# Nanobody variants against 5-carboxymethyl-2-hydroxymuconate isomerase

The target was a bacterial 5-carboxymethyl-2-hydroxymuconate isomerase.

Target sequence: MPNVTIYIPMEQMPCDQRLAELSSDCTKLCTRVLAAELDNVHVIFVDVRHGRGHPVFAEVQYRLETFRTPEVMNRFMEALEDAIARCTGLTARIRCFGYGASNIHARS

Starting nanobody, numbered sequentially along the chain: QLQLVESGGGLVQAGGSMRLSCAASRNIRRYEVGWHRQAPGKQRELVAKILYGVTNYADSVKGRFTISRDNTKNTVYLQMNSLKVEDTAVYYCAAIGLSTDDEYWGQGTQVTVSS

All structures and binding outcomes were computational predictions, untested by experiment.

## Round 1: Gly97 to Pro

Replacing Gly97 with Pro in the binder's CDR3 improved predicted binding, and the variant became the parent for subsequent replacements. Glycine had only grazed target Lys28 and Arg32, whereas the proline backbone hydrogen-bonded to Lys28. Binder Glu32 gained a salt bridge to target Arg32 as binder Asp101 lost one, and binder Ser99 gave up hydrogen bonds to target Asp25 and Arg86. A less flexible loop may have favored this arrangement.

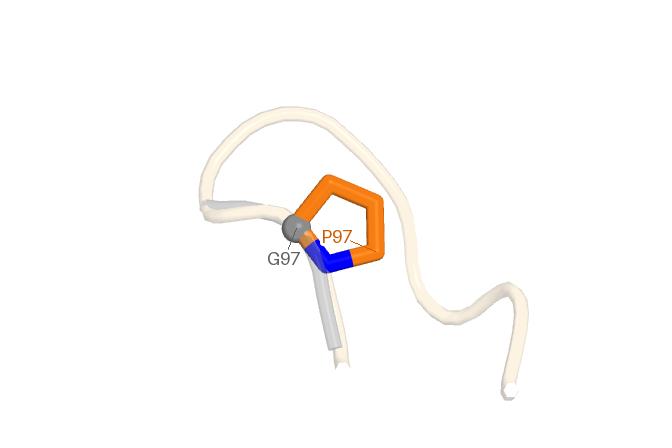
Gly97 to Pro, with the old residue gray and the new orange; target residues, blue in other close-ups, are too distant to appear. Here and below, any dashes link polar atoms that lie close in one sampled model; the text follows the consensus of the predictions, so the two can differ.

## Round 2: Glu32 to Asp

Shortening Glu32 to Asp in CDR1 left predicted binding essentially unchanged, so the parent was kept. Both acids lay against target Arg32 and formed a salt bridge with it, suggesting that either length could deliver the charge.

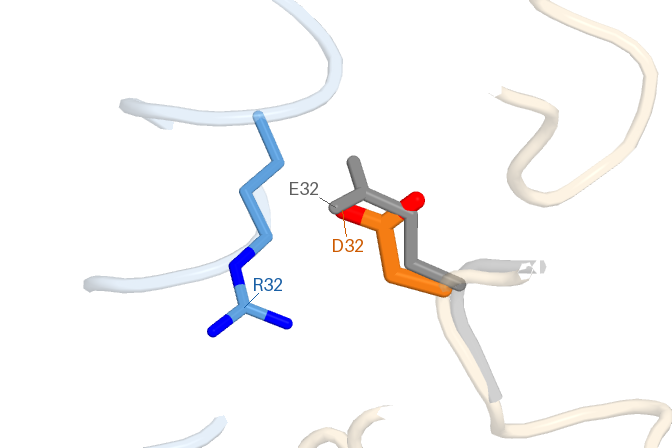
Binder Glu32 to Asp, beside target Arg32.

## Round 3: Arg30 to Trp and Glu32 to Leu

Combining Arg30 to Trp with Glu32 to Leu in CDR1 had a strongly negative predicted effect, and neither was retained. In the parent, these residues formed salt bridges with target Asp25 and Arg32, respectively. The variant could not be placed reliably. Hydrophobic side chains cannot supply either bridge, but their separate costs were unresolved.

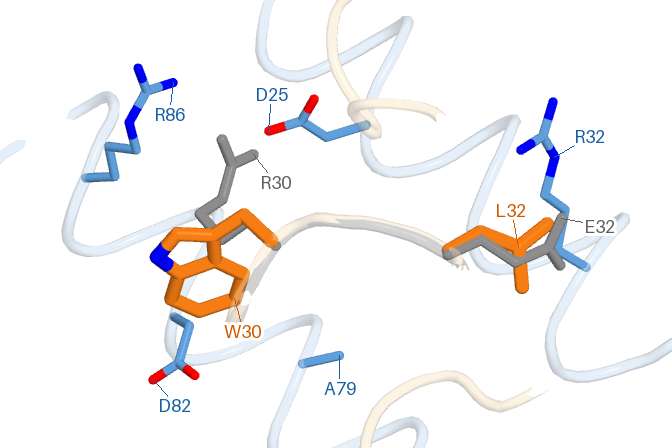
Arg30 to Trp and Glu32 to Leu, overlaid on the parent's pose near target Asp25, Arg32 and Arg86.

## Round 4: Leu98 to Ile

With Leu98 changed to Ile in CDR3, the design ranked far lower and was dropped. Leucine had rested against target Leu29 while its backbone hydrogen-bonded to Lys28. Isoleucine gave no dependable binding geometry; although equally hydrophobic, it branches closer to the backbone and may have fitted the loop poorly.

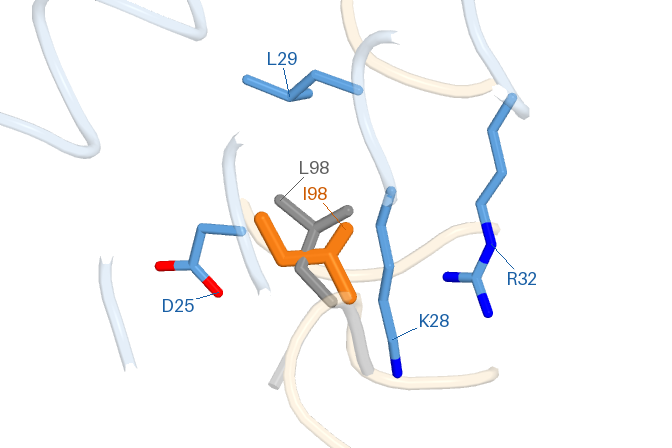
Leu98 to Ile, with target Asp25, Lys28, Leu29 and Arg32.

## Round 5: Ile96 to Glu

Changing Ile96 to Glu in CDR3 greatly improved predicted binding and produced the next parent. Isoleucine had scarcely reached target Arg32, but glutamate formed salt bridges with both Lys28 and Arg32. These basic residues lie one helical turn apart, which probably made an acid a good match. Binder Tyr52 also gained contact with target Asp82.

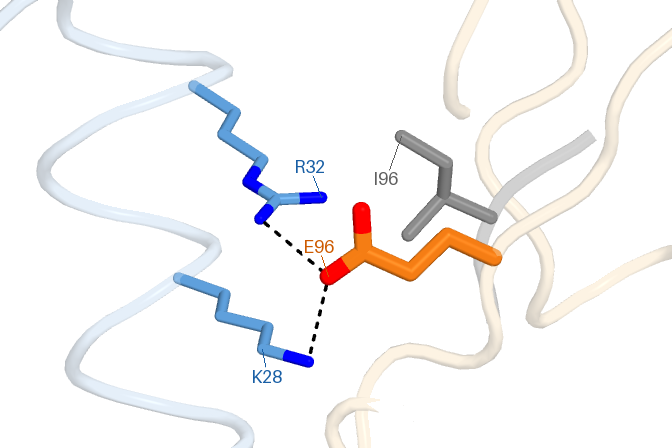
Ile96 to Glu, with target Lys28 and Arg32.

## Round 6: Arg29 to Leu and Leu98 to Asn

Together, Arg29 to Leu in CDR1 and Leu98 to Asn in CDR3 made the nanobody much less likely to bind, by the model, and were discarded. Arg29 had paired with target Glu78 and Asp82, while Leu98 lay against target Asp25, Lys28 and Leu29. No reliable complex emerged. Losing the charge, the nonpolar packing or both could have been responsible.

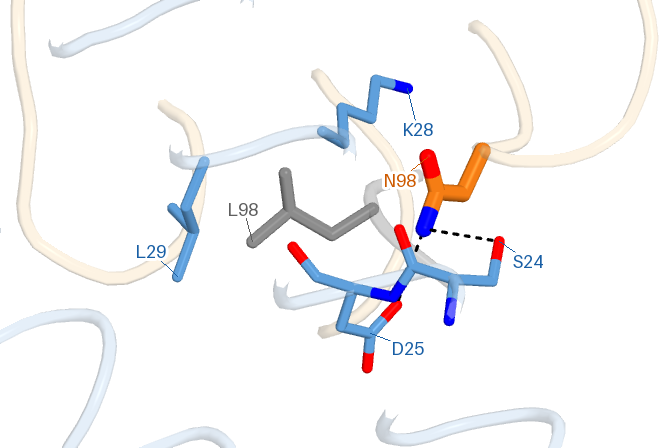
Leu98 to Asn, with target Ser24, Asp25, Lys28 and Leu29.

## Round 7: Ser99 to Arg

The replacement of Ser99 with Arg in CDR3 sharply reduced predicted binding, leaving the parent in place. Serine had touched target Glu21 and made a backbone hydrogen bond to Asp25. The variant's placement was uncertain. Despite those nearby acids, arginine may have been too bulky or been repelled by target Arg86.

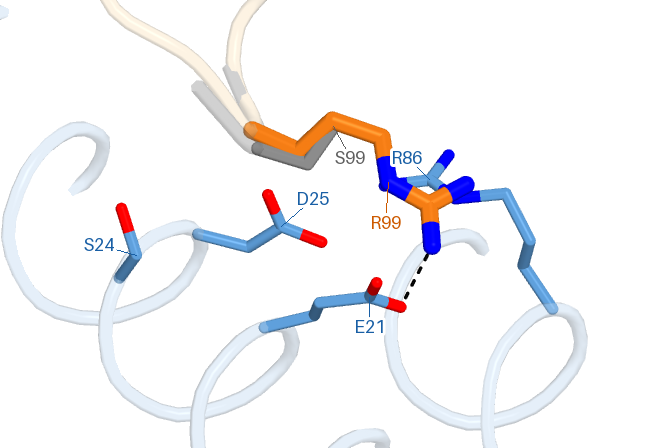
Ser99 to Arg, with target Glu21, Ser24, Asp25 and Arg86.

## Round 8: Glu32 to Asp and Pro97 to Ala

The variant carrying Glu32 to Asp and Pro97 to Ala ranked higher and became the parent. Asp32 preserved the salt bridge to target Arg32, and Ala97 the backbone hydrogen bond to target Lys28. Binder Val54 gained contact with target Val33, while binder Leu98 lost contact with target Leu29 and binder Ser99 lost its backbone bond to target Asp25. These shifts did not clearly explain the gain. Asp32 alone had been neutral in an earlier parent, so neither replacement could be credited individually.

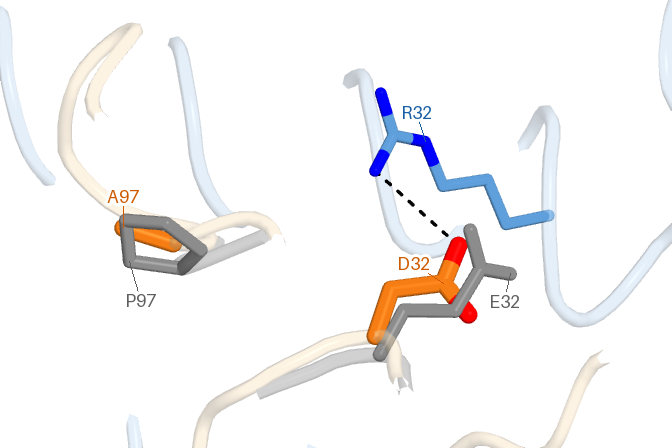
Glu32 to Asp and Pro97 to Ala, with target Arg32.

## Round 9: Arg30 to Asn

The predicted effect of Arg30 to Asn in CDR1 was strongly negative, and arginine was kept. Asparagine still touched target Arg86 and removed a close pairing of positive charges, but it lost the salt bridge to target Asp25. That bridge apparently mattered more, even though binder Tyr52 and Leu98 regained contact with target Leu29.

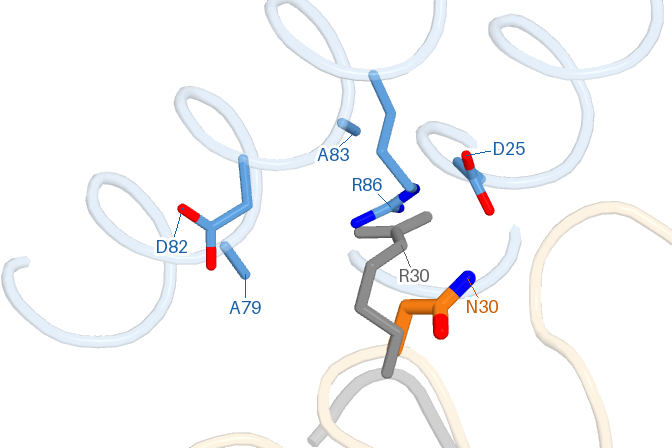
Arg30 to Asn, with target Asp25, Asp82 and Arg86.

## Round 10: Arg29 to Lys

Exchanging Arg29 for Lys in CDR1 left the ranking about level, and the parent stood. Lysine reproduced both salt bridges to target Glu78 and Asp82, so either long, positive side chain appeared adequate.

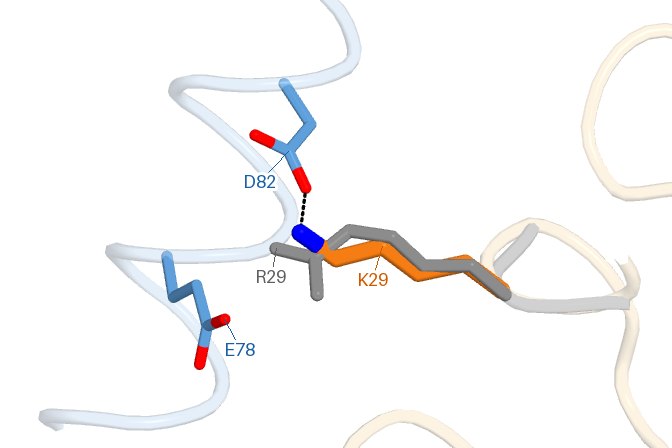
Arg29 to Lys, with target Glu78 and Asp82.

## Round 11: Leu98 to His and Ser99 to Asp

Predicted binding was greatly reduced when Leu98 to His accompanied Ser99 to Asp, and this CDR3 pair was rejected. Leucine had lain against target Asp25 and Lys28, while serine touched target Glu21 and hydrogen-bonded to Arg86. The model found no convincing arrangement for the variant. Histidine may have packed poorly, or aspartate may have been repelled by the target's acids.

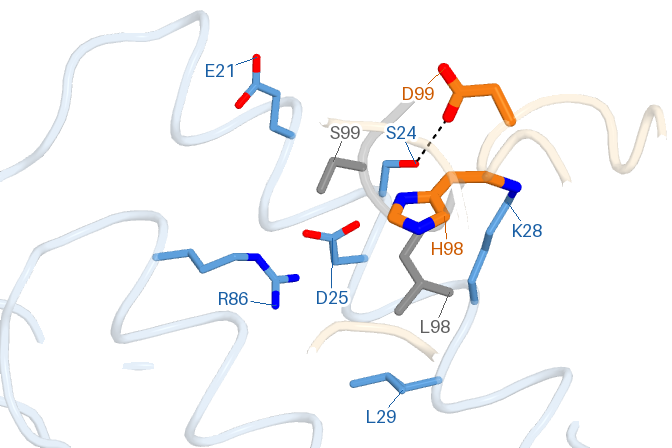
Leu98 to His and Ser99 to Asp, with target Glu21, Asp25, Lys28 and Arg86.

## Round 12: Arg29 to Lys and Ala97 to Ser

Pairing Arg29 to Lys with Ala97 to Ser had a roughly neutral predicted effect, and neither was adopted. Lys29 maintained the bridges to target Glu78 and Asp82, and Ser97 the bond to target Lys28. That bond used the binder's backbone, which may explain why proline, alanine and serine all supported it.

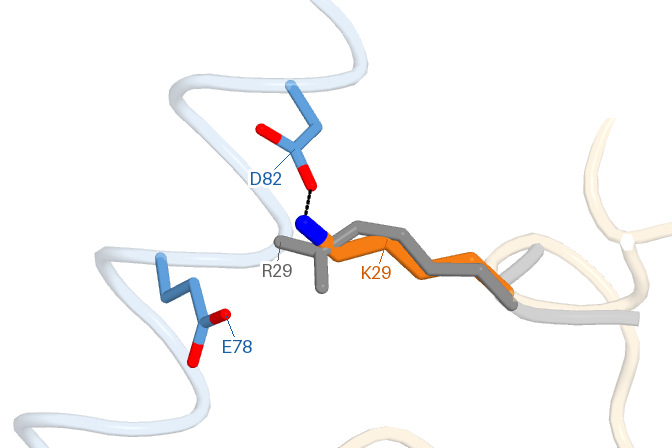
Arg29 to Lys in the double variant, with target Glu78 and Asp82.

## Round 13: Leu51 to Ile and Ser99 to Glu

A design with Leu51 to Ile in CDR2 and Ser99 to Glu in CDR3 ranked far lower and was set aside. Leu51 had nestled against target Arg32 and Val33, and Ser99 had contacted target Glu21 and Arg86. Without a trustworthy complex, altered branching at position 51 and a larger, acidic residue at 99 both remained plausible causes.

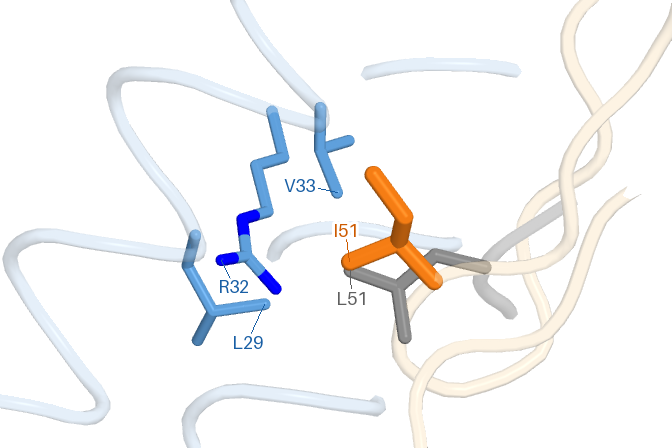
Leu51 to Ile, with target Leu29, Arg32 and Val33.

## Round 14: Glu96 to Tyr

By the model, changing Glu96 to Tyr in CDR3 made binding much less likely, so glutamate stayed. The variant had no well-defined position on the target. A bulky, neutral ring could not replace the salt bridges to target Lys28 and Arg32, supporting the inference from round 5 that this position favored negative charge.

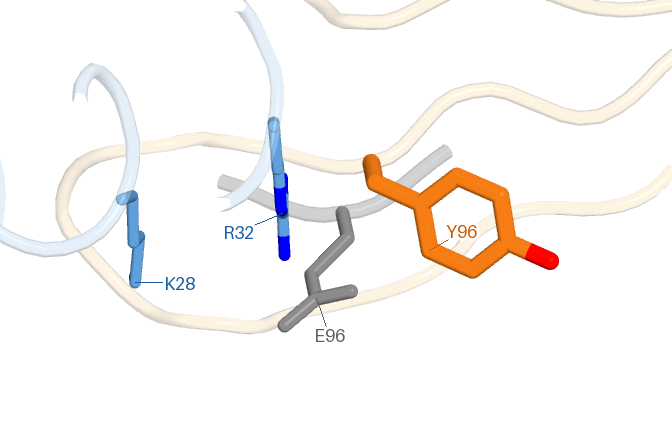
Glu96 to Tyr, with target Lys28 and Arg32.

## Round 15: Arg30 to Asp

The CDR1 charge reversal Arg30 to Asp severely reduced predicted binding and was not carried forward. No secure pose was obtained, but an acid in place of the arginine would be expected to repel target Asp25, its former salt-bridge partner. Any attraction to target Arg86 apparently failed to compensate.

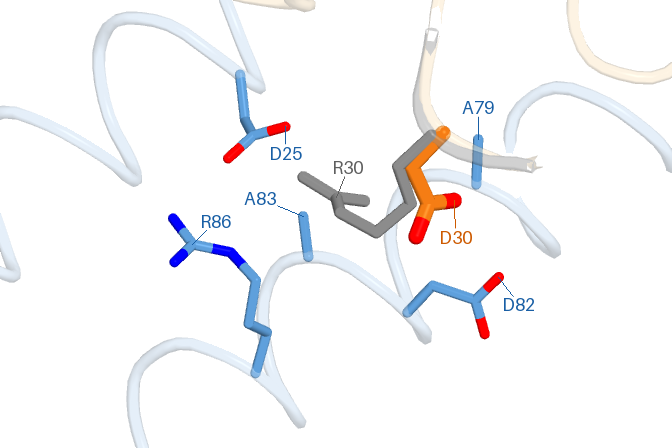
Arg30 to Asp, overlaid on the parent's pose near target Asp25, Asp82 and Arg86.

## Round 16: Tyr52 to Lys

Replacing Tyr52 with Lys in CDR2 gave a much lower ranking, and the parent was retained. Tyrosine had covered target Glu78, Ala79 and Asp82 and hydrogen-bonded to Asp82. The lysine variant could not be positioned with confidence, suggesting that complementary charge was no substitute for the ring and its hydroxyl.

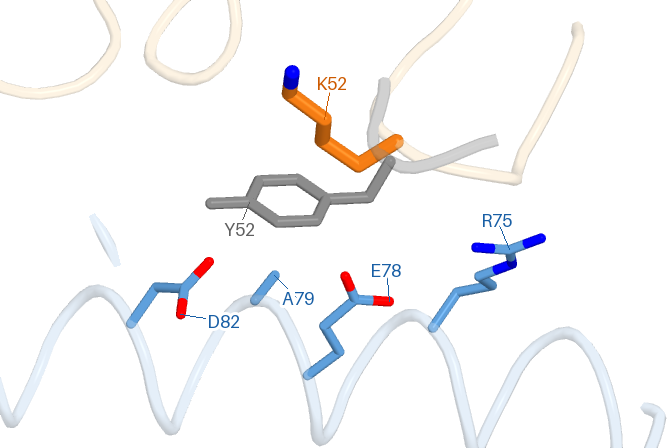
Tyr52 to Lys, overlaid on the parent's pose near target Arg75, Glu78, Ala79 and Asp82.

## Round 17: Asn56 to Arg

The predicted effect of Asn56 to Arg in CDR2 was positive, and the replacement was kept. Asparagine had only brushed target Arg32, whereas arginine hydrogen-bonded to that residue's backbone. Its greater length probably brought a donor within reach of the carbonyl, despite both side chains being positive.

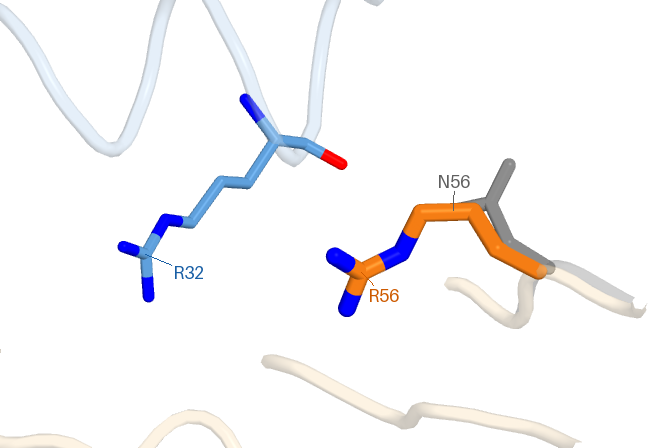
Asn56 to Arg, with target Arg32.

## The highest-ranked design

The round 17 variant was the best overall and ranked far higher than the start. It carried Glu32 to Asp, Asn56 to Arg, Ile96 to Glu and, by way of proline, Gly97 to Ala.

Final sequence: QLQLVESGGGLVQAGGSMRLSCAASRNIRRYDVGWHRQAPGKQRELVAKILYGVTRYADSVKGRFTISRDNTKNTVYLQMNSLKVEDTAVYYCAAEALSTDDEYWGQGTQVTVSS

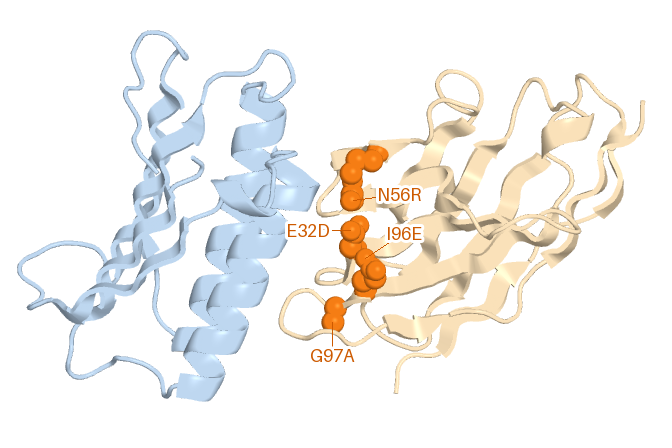
The final complex, with the target pale blue, the binder pale orange and side chains differing from the start as orange spheres.

## What the target wanted from a binder

The predictions favored charges matched to the target's helical surface. Binder Glu96 and either acid at position 32 served the basic patch around target Arg32. Binder Arg30 paired with target Asp25, and Arg or Lys at binder position 29 paired with target Glu78 and Asp82.

Around these salt bridges, the favored binder packed Leu51, Tyr52, Val54 and Leu98 against the helices and reached the target backbone with Arg56. It had Ala or Ser at position 97 and retained the small, neutral Ser99.

The predictions argued against removing the binder's charges at positions 30 and 96, or introducing Lys at 52, Ile at 98 or Arg at 99. Acids at 99, polar residues at 98, Leu at 29 or 32 and Ile at 51 also warranted caution, although they were tested only in double replacements.